Designing a minibinder for 5-carboxymethyl-2-hydroxymuconate isomerase

The binder covers a patch of loops and adjoining helices on the bacterial enzyme 5-carboxymethyl-2-hydroxymuconate isomerase. This surface mixes exposed backbone and charged side chains with nonpolar leucines and prolines.

Target sequence: MPHLTVEYSANLEGRTDLDALCAALLETVLETGLFEVGAVRVRALRADHYAIADRLPENAFIDLNLRIGKGRSAEEKKRAGEALFATAGRLLAPLFETPHFALSLEIREIDAELSWKKNAIHPRLRGK

Starting binder: LSRAERQLATAIRQMIKSLAWILKNSEGMSPEEVLQRMRNVIDFYMDVMRSIIRRARREARRNQ

Predicted structure:
């Protein structure tokens, strides 16, 4: 943890560069200084089937969900959320030029006793 | 149509729609603001189209 998931409606294929978005969001998470580099990952998940609001075919969404461990203050979590939302808002601003796009972000904390990790990236990056 | 061709057509269509919406809703905007918003839309969709072409070229090389 942290794991950032970018859920998006499939009709955004050809309307945004999801690889570039994931890369920018990774950079933003790292720039917060709240998380160790080897633990951070960002992924995009396509929703092939969806229904949005008034059902216009051009209606689209991106939902951001950041899963983290406990231990950060409310202020630290808000700062991370605001930074991520600002990055997404800037990169995706042209999608708002027509009134058919929704962007949201939420942060969820996980139970530490229900989390298992084995991450070989950590020792590789720590030994550099 | 190939996947890349469909995605390029989508990008072009969405770019045109966005530019048309900016013009339609330009009352109260300065010409400088209209220009900047149109430039941002064009740059955005140019980058999307470049990414589509790059991915299509990578896929073609892998299939050689």
């Amino acid at each position: 943890m942290p794991h950032l998931t970018v859920e998006y409606s499939a009709n955004l294929e050809g309307r945004t560069d999801l690889d570039a978005l994931c890369a920018a969001l990774l950079e933003t998470v790292l720039e917060t200084g709240l998380f160790e580099v080897g633990a951070v990952r960002v992924r995009a998940l396509r929703a092939d089937h969806y229904a949005i609001a008034d059902r216009l075919p051009e209606n689209a969404f991106i939902d951001l969900n950041l899963r983290i461990g406990k231990g950060r203050s409310a202020e630290e979590k808000k700062r991370a959320g605001e930074a991520l939302f600002a990055t997404a808002g800037r990169l995706l601003a042209p999608l708002f030029e027509t009134p058919h796009f929704a962007l949201s972000l939420e942060i969820r904390e996980i139970d530490a006793e229900l989390s298992w990790k084995k991450n070989a990236i950590h020792p590789r990056l720590r030994g550099k | 149509l190939s996947r890349a061709e469909r995605q390029l057509a989508t990008a072009i269509r969405q770019m045109i729609k966005s530019l048309a919406w900016i013009l339609k809703n330009s009352e109260g905007m300065s010409p400088e603001e209209v220009l900047q918003r149109m430039r941002n839309v064009i740059d955005f969709y140019m980058d999307v189209m470049r990414s589509i072409i790059r991915r299509a070229r990578r896929e073609a090389r892998r299939n050689q």

The binder has 64 residues and meets the target with two helices. Each design is compared with its parent, the best design up to that point. All structures and outcomes here come from computation, and none has been confirmed by experiment.

1. Is F44Y predicted to make the binder less sticky toward the target? No, it is predicted to become stickier. On helix 2, the phenylalanine rests against the target's R15, T16, P94 and L95. Tyrosine keeps an aromatic ring in that spot and adds hydrogen bonds to T16 and the backbone of R15. Its hydroxyl probably suits a site where nonpolar side chains border a polar loop. This design becomes the parent.

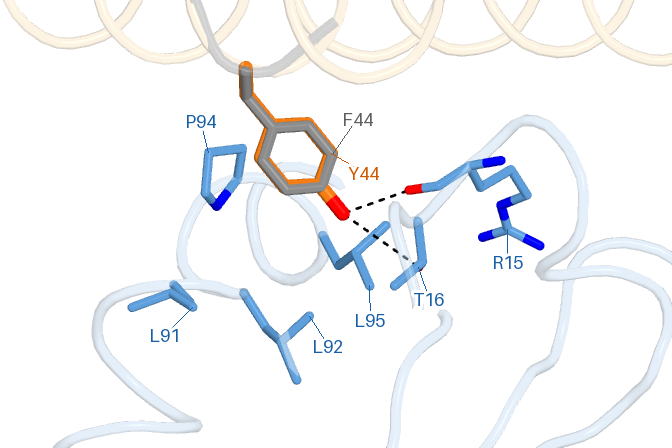
F44Y, with the old side chain gray, the new one orange, and target residues including R15, T16, P94 and L95 blue. Only one of the repeated predictions is pictured each time, with dashes for its possible hydrogen bonds; some don't hold up in repeat predictions, and the text doesn't count them.

2. Does Y44H leave the predicted affinity intact? No, the computed affinity drops. Histidine still hydrogen bonds to the backbone of the target's R15 and touches P94, but it loses the bond to T16 and the packing against R15 and L95. The smaller, more polar ring seems unable to span the site, and Y44 stays.

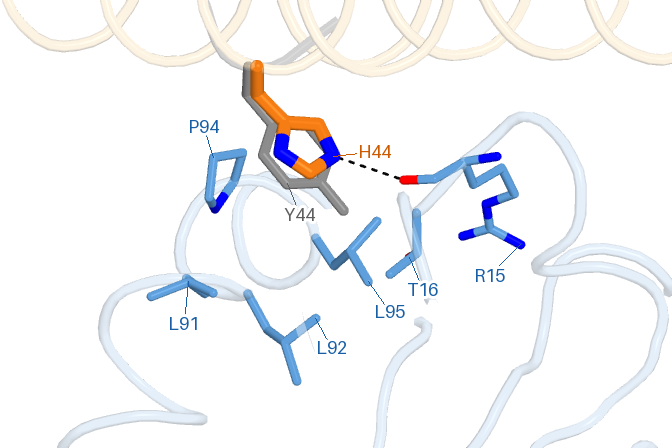
Y44H among the target's R15, T16, P94 and L95.

3. Should we expect R37D to improve, impair or maintain binding? It is predicted to impair binding severely. The arginine on helix 2 forms a salt bridge with the target's E97, whereas the aspartate design cannot be placed reliably on the target. Reversing the charge likely turns an attraction into a repulsion. The parent keeps R37.

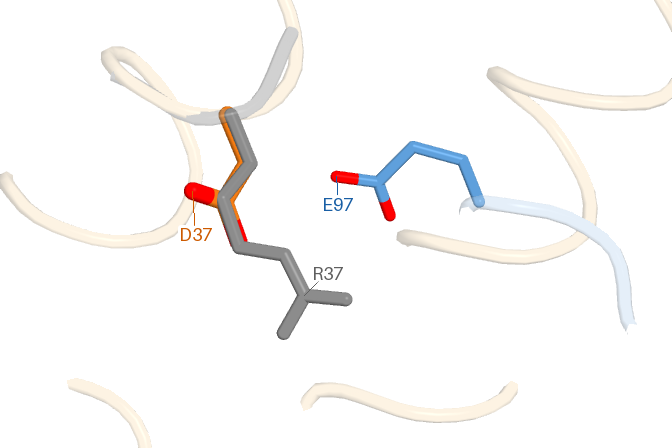
R37D, overlaid on the parent's pose, beside the target's E97.

4. What is the computed verdict on Y44K? It is very unfavorable, with much weaker predicted binding. No dependable complex emerges to replace the one in which tyrosine contacts the target's R15, T16, P94 and L95. Lysine lacks the broad ring and would bring a positive charge near R15, either of which could explain the loss. Tyrosine is retained.

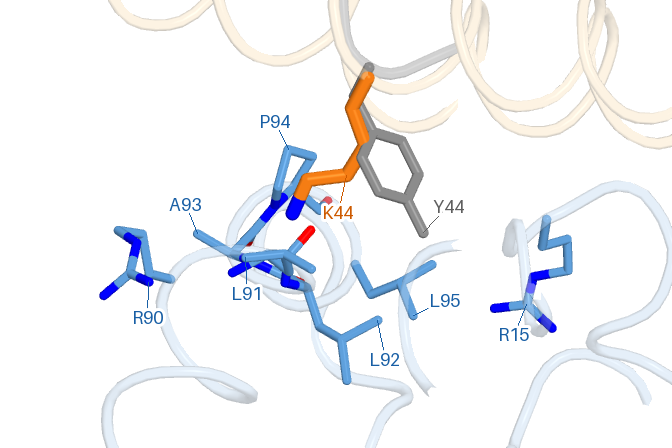
Y44K, overlaid on the parent's pose, near the target's R15, L91, P94 and L95.

5. Is the A11L design expected to bind less well than the parent? Yes, far less well in the prediction. The alanine on helix 1 sits close enough to the target's G14 for their backbones to hydrogen bond. With leucine, the binder's position becomes uncertain, probably because so close an approach leaves no room for a bulky side chain. The mutation is dropped.

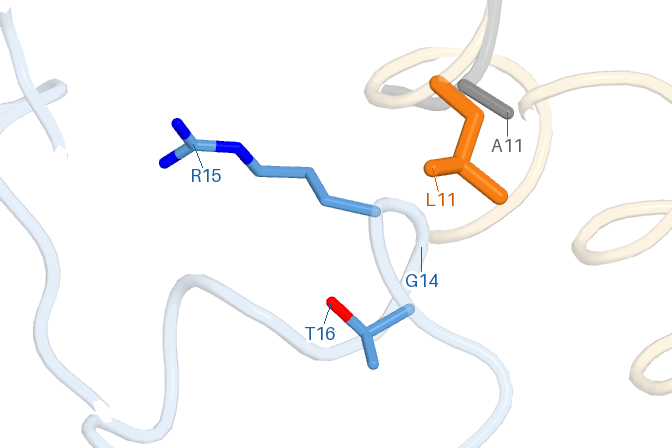
A11L, overlaid on the parent's pose, with the target's G14, R15 and T16.

6. Where does R37Y land relative to the parent? Its predicted binding falls far below. The parent's salt bridge to the target's E97 is no longer possible, and the modelled complex is unreliable. Tyrosine is neutral, which suggests that losing arginine is costly even without the repulsion an aspartate would bring. R37 remains.

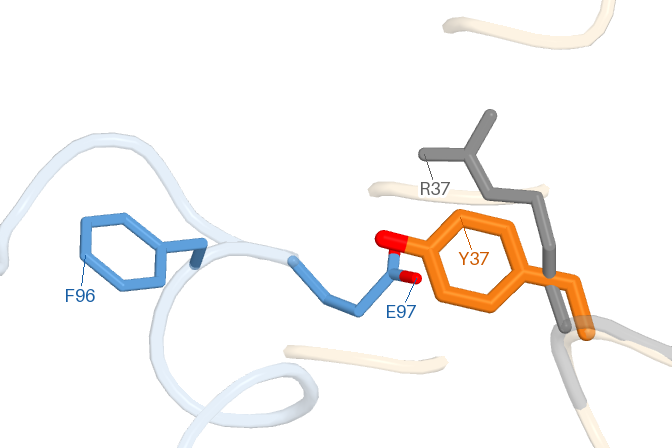
R37Y, overlaid on the parent's pose, by the target's F96 and E97.

7. With Q7K, does the modelled binder become less sticky? Yes, it is predicted to be much less sticky. Glutamine on helix 1 hydrogen bonds to the target's E13 and lies against E13 and G14. Lysine might seem a natural partner for a glutamate, yet this design finds no convincing placement. The contacts do not explain why, and Q7 stays.

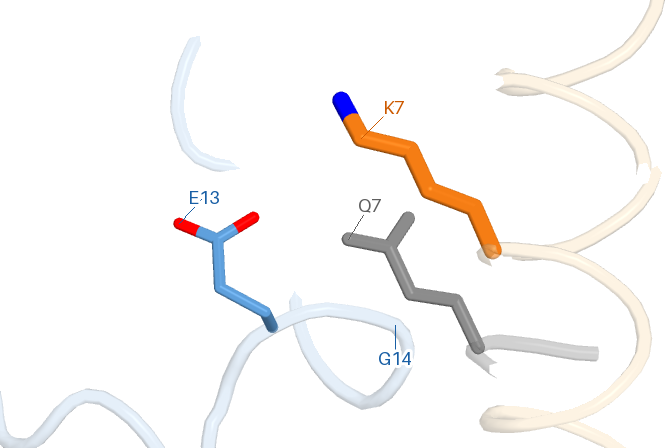
Q7K next to the target's E13 and G14.

8. Does A11S leave the computed affinity unchanged? No, the predicted affinity increases. Where alanine makes a backbone-to-backbone hydrogen bond with the target's G14, serine also bonds to the G14 backbone. It is plausibly small enough to fit where leucine is not, while offering the loop a hydroxyl. A salt bridge between the binder's K17 and the target's E58 disappears, but this design still becomes the parent, carrying F44Y and A11S.

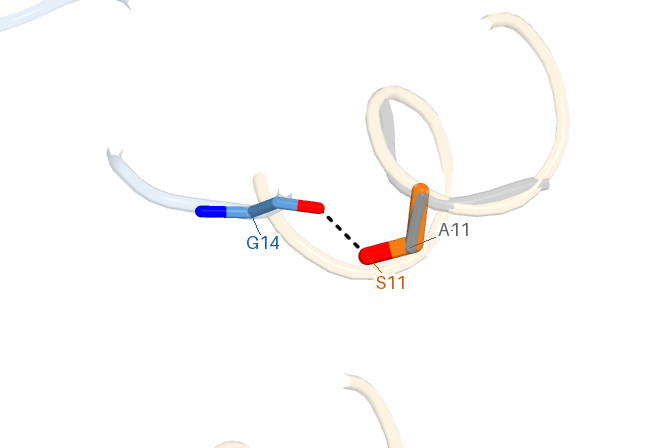
A11S facing the target's G14.

9. Is Y45D likely to improve, impair or maintain binding? The prediction is a large impairment. This helix 2 tyrosine leans on the target's R15, and with aspartate no bound arrangement can be trusted. Although an acid could in principle pair with arginine, the short side chain probably cannot replace the surface that the ring supplies. Y45 is kept.

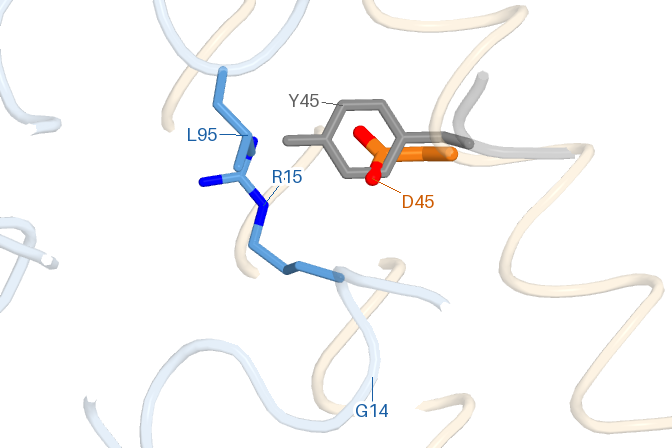
Y45D with the target's G14, R15 and L95.

10. What is the verdict on S51D? It is strongly unfavorable, with far weaker modelled binding. The serine on helix 2 touches the target's D17, while the aspartate design has no well-defined position. Two negative charges so close together would probably repel, and the parent keeps its serine.

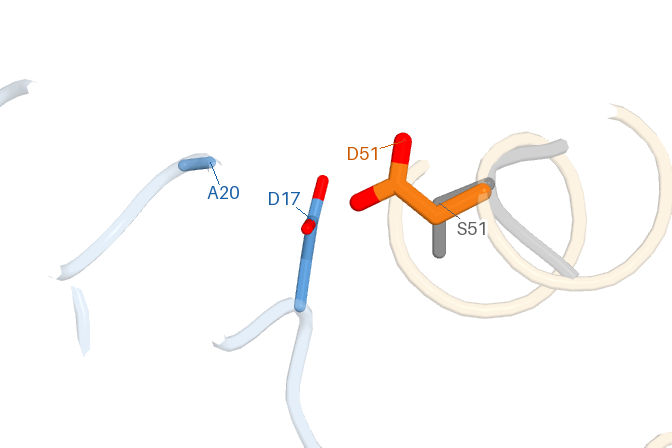
S51D, overlaid on the parent's pose, near the target's D17 and A20.

11. Is the T10Y design predicted to bind less well than the parent? Yes, its computed binding is weaker. Threonine on helix 1 sits against the target's G14 and R15. Tyrosine keeps both contacts, reaches the target's N11 and E13, and hydrogen bonds to the N11 backbone. Elsewhere, binder S11 settles against target G14, and binder R54 and R58 gain salt bridges to target D17 and D19, respectively. However, the target's E13 loses its salt bridge with binder R3 and its packing with binder Q7. The larger ring may shift the binder at a cost that outweighs the new contacts, and T10 stays.

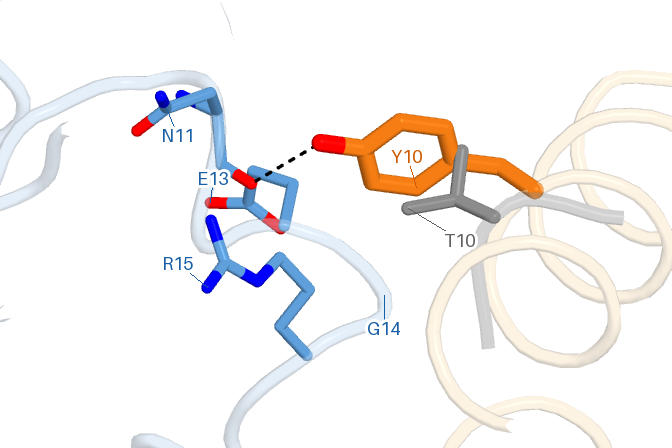
T10Y alongside the target's N11, E13, G14 and R15.

12. Where does I22Y stand against the parent? It stands far lower in predicted binding. Isoleucine on helix 1 presses against the target's E97, but with tyrosine it is unclear how the binder would sit. The longer, rigid side chain may crowd the glutamate that the binder's R37 also engages. The mutation is not carried forward.

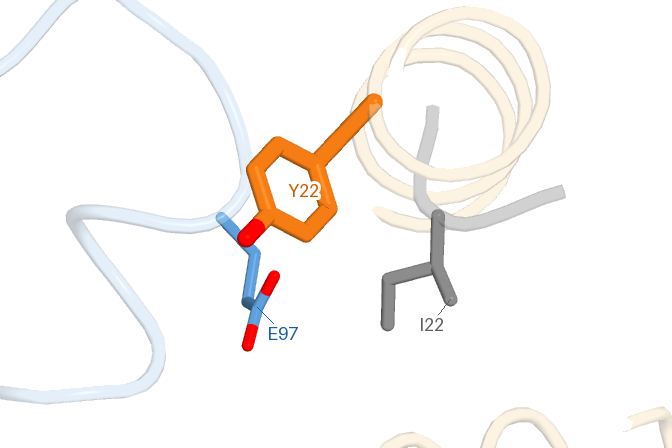
I22Y, overlaid on the parent's pose, beside the target's E97.

13. Does V48H make the binder less sticky in the prediction? Yes, it is expected to be far less sticky. Valine on helix 2 nestles against the target's G14, R15 and T16, and the histidine design yields no credible complex. A compact nonpolar group likely fits this stretch of loop better than a larger polar ring. V48 is retained.

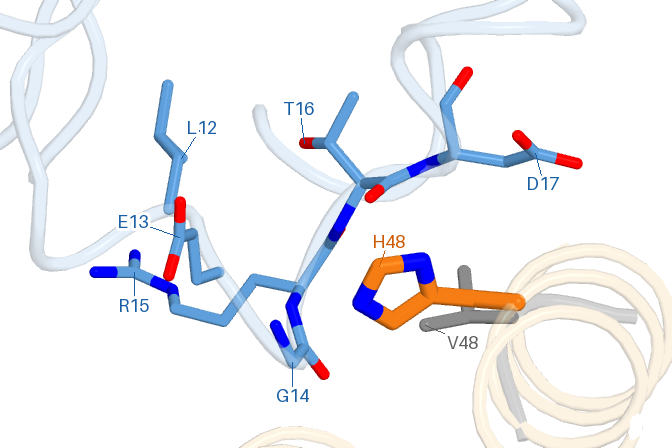
V48H, overlaid on the parent's pose, along the target's residues L12 to D17.

14. Does Q14W leave the expected affinity as it is? No, the modelled affinity rises. Glutamine on helix 1 contacts only the target's R15, whereas tryptophan extends across R15, E58 and T98. The salt bridge from binder K17 to target E58 also returns. The broad ring appears to cover surface that glutamine leaves unused. Q14W joins F44Y and A11S in the new parent.

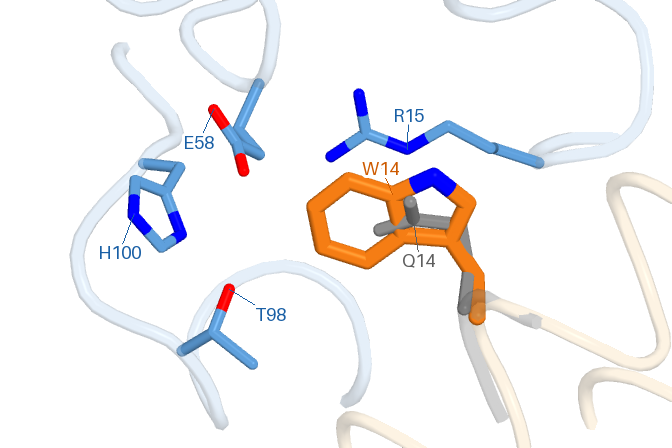
Q14W among the target's R15, E58, T98 and H100.

15. Would S18N be expected to improve, impair or maintain binding? It is predicted to impair it. The serine on helix 1 only grazes the target's P94, E97 and T98. Asparagine hydrogen bonds to the P94 backbone, and binder W21 gains a bond to the backbone of target E97. In exchange, binder W14 no longer rests on target T98, nor binder V41 on target E97. The lost packing may be worth more than the added bonds, and S18 stays.

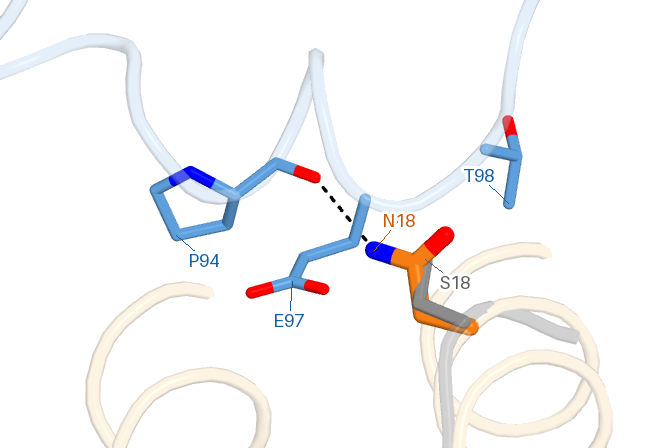
S18N near the target's P94, E97 and T98.

16. What is the computed verdict on R55K? It is neutral, with no real change in predicted binding. Arginine on helix 2 forms a salt bridge with the target's D19. Lysine keeps that pairing, lies against D19 and adds a bridge to the target's D17. Either positive side chain seems to serve beside these acids, and the parent keeps R55.

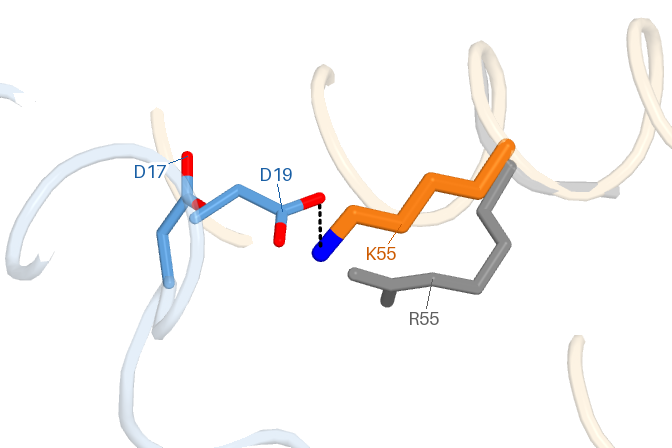
R55K facing the target's D17 and D19.

17. Is the R37P design modelled as binding less well than the parent? Yes, its predicted binding is far weaker. Proline touches the target's E97 but cannot form arginine's salt bridge. The binder's W21 gains contact with target H100, and its N40 and S51 gain hydrogen bonds to target E97 and D17, respectively. Meanwhile, binder R3 is no longer near the like-charged target R46 but loses its bridge to target E13, and binder Q7 stops packing there. The missing positive charge is a likely cause, as with aspartate and tyrosine, and proline may also distort helix 2. R37 is kept.

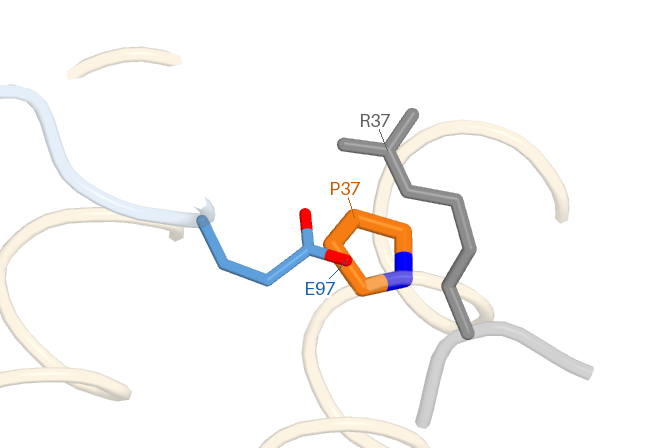
R37P beside the target's E97.

The best design overall combines F44Y, A11S and Q14W, and its predicted binding is far stronger than that of the start, with a confidently modelled interface.

Final binder: LSRAERQLATSIRWMIKSLAWILKNSEGMSPEEVLQRMRNVIDYYMDVMRSIIRRARREARRNQ

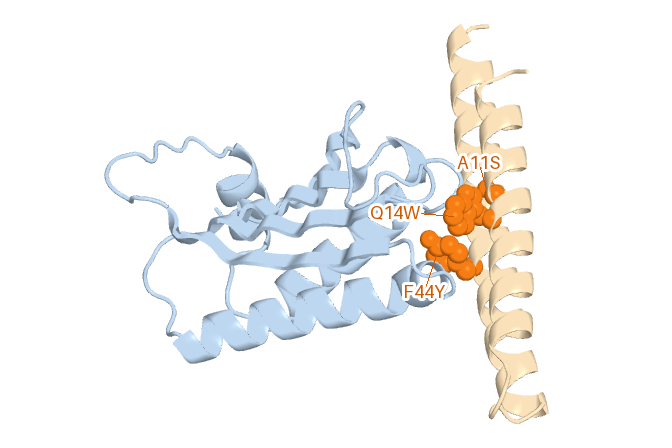
The whole final complex, with the target pale blue, the binder pale orange, and the side chains changed by A11S, Q14W and F44Y as orange spheres.

The predictions favor a binder that fits closely around the target's loop from E13 to D17 while also holding its E97. Around the target's R15, they favor large aromatic side chains on the binder: tryptophan at 14, tyrosine at 45, and tyrosine at 44, where packing and hydrogen bonding combine. Near the target's G14, they favor compact ones, with threonine at binder position 10, serine at 11 and valine at 48. The binder's Q7 and R3 engage the target's E13.

At the target's E97, the preferred binder residues are arginine at 37, where every replacement tried is very costly, and isoleucine at 22. Near the target's D17 and D19, the predictions favor a neutral serine at binder position 51 and accept either arginine or lysine at 55, with the binder's R54 and R58 supplying further salt bridges.

On the binder, the predictions argue against acids at 37, 45 and 51, lysine at 7 or 44, histidine at 44, and the bulkier side chains tried at 10, 11, 18, 22 and 48. They also suggest weighing each new contact against what it displaces, since an added hydrogen bond can come with a poorer fit across the rest of the interface.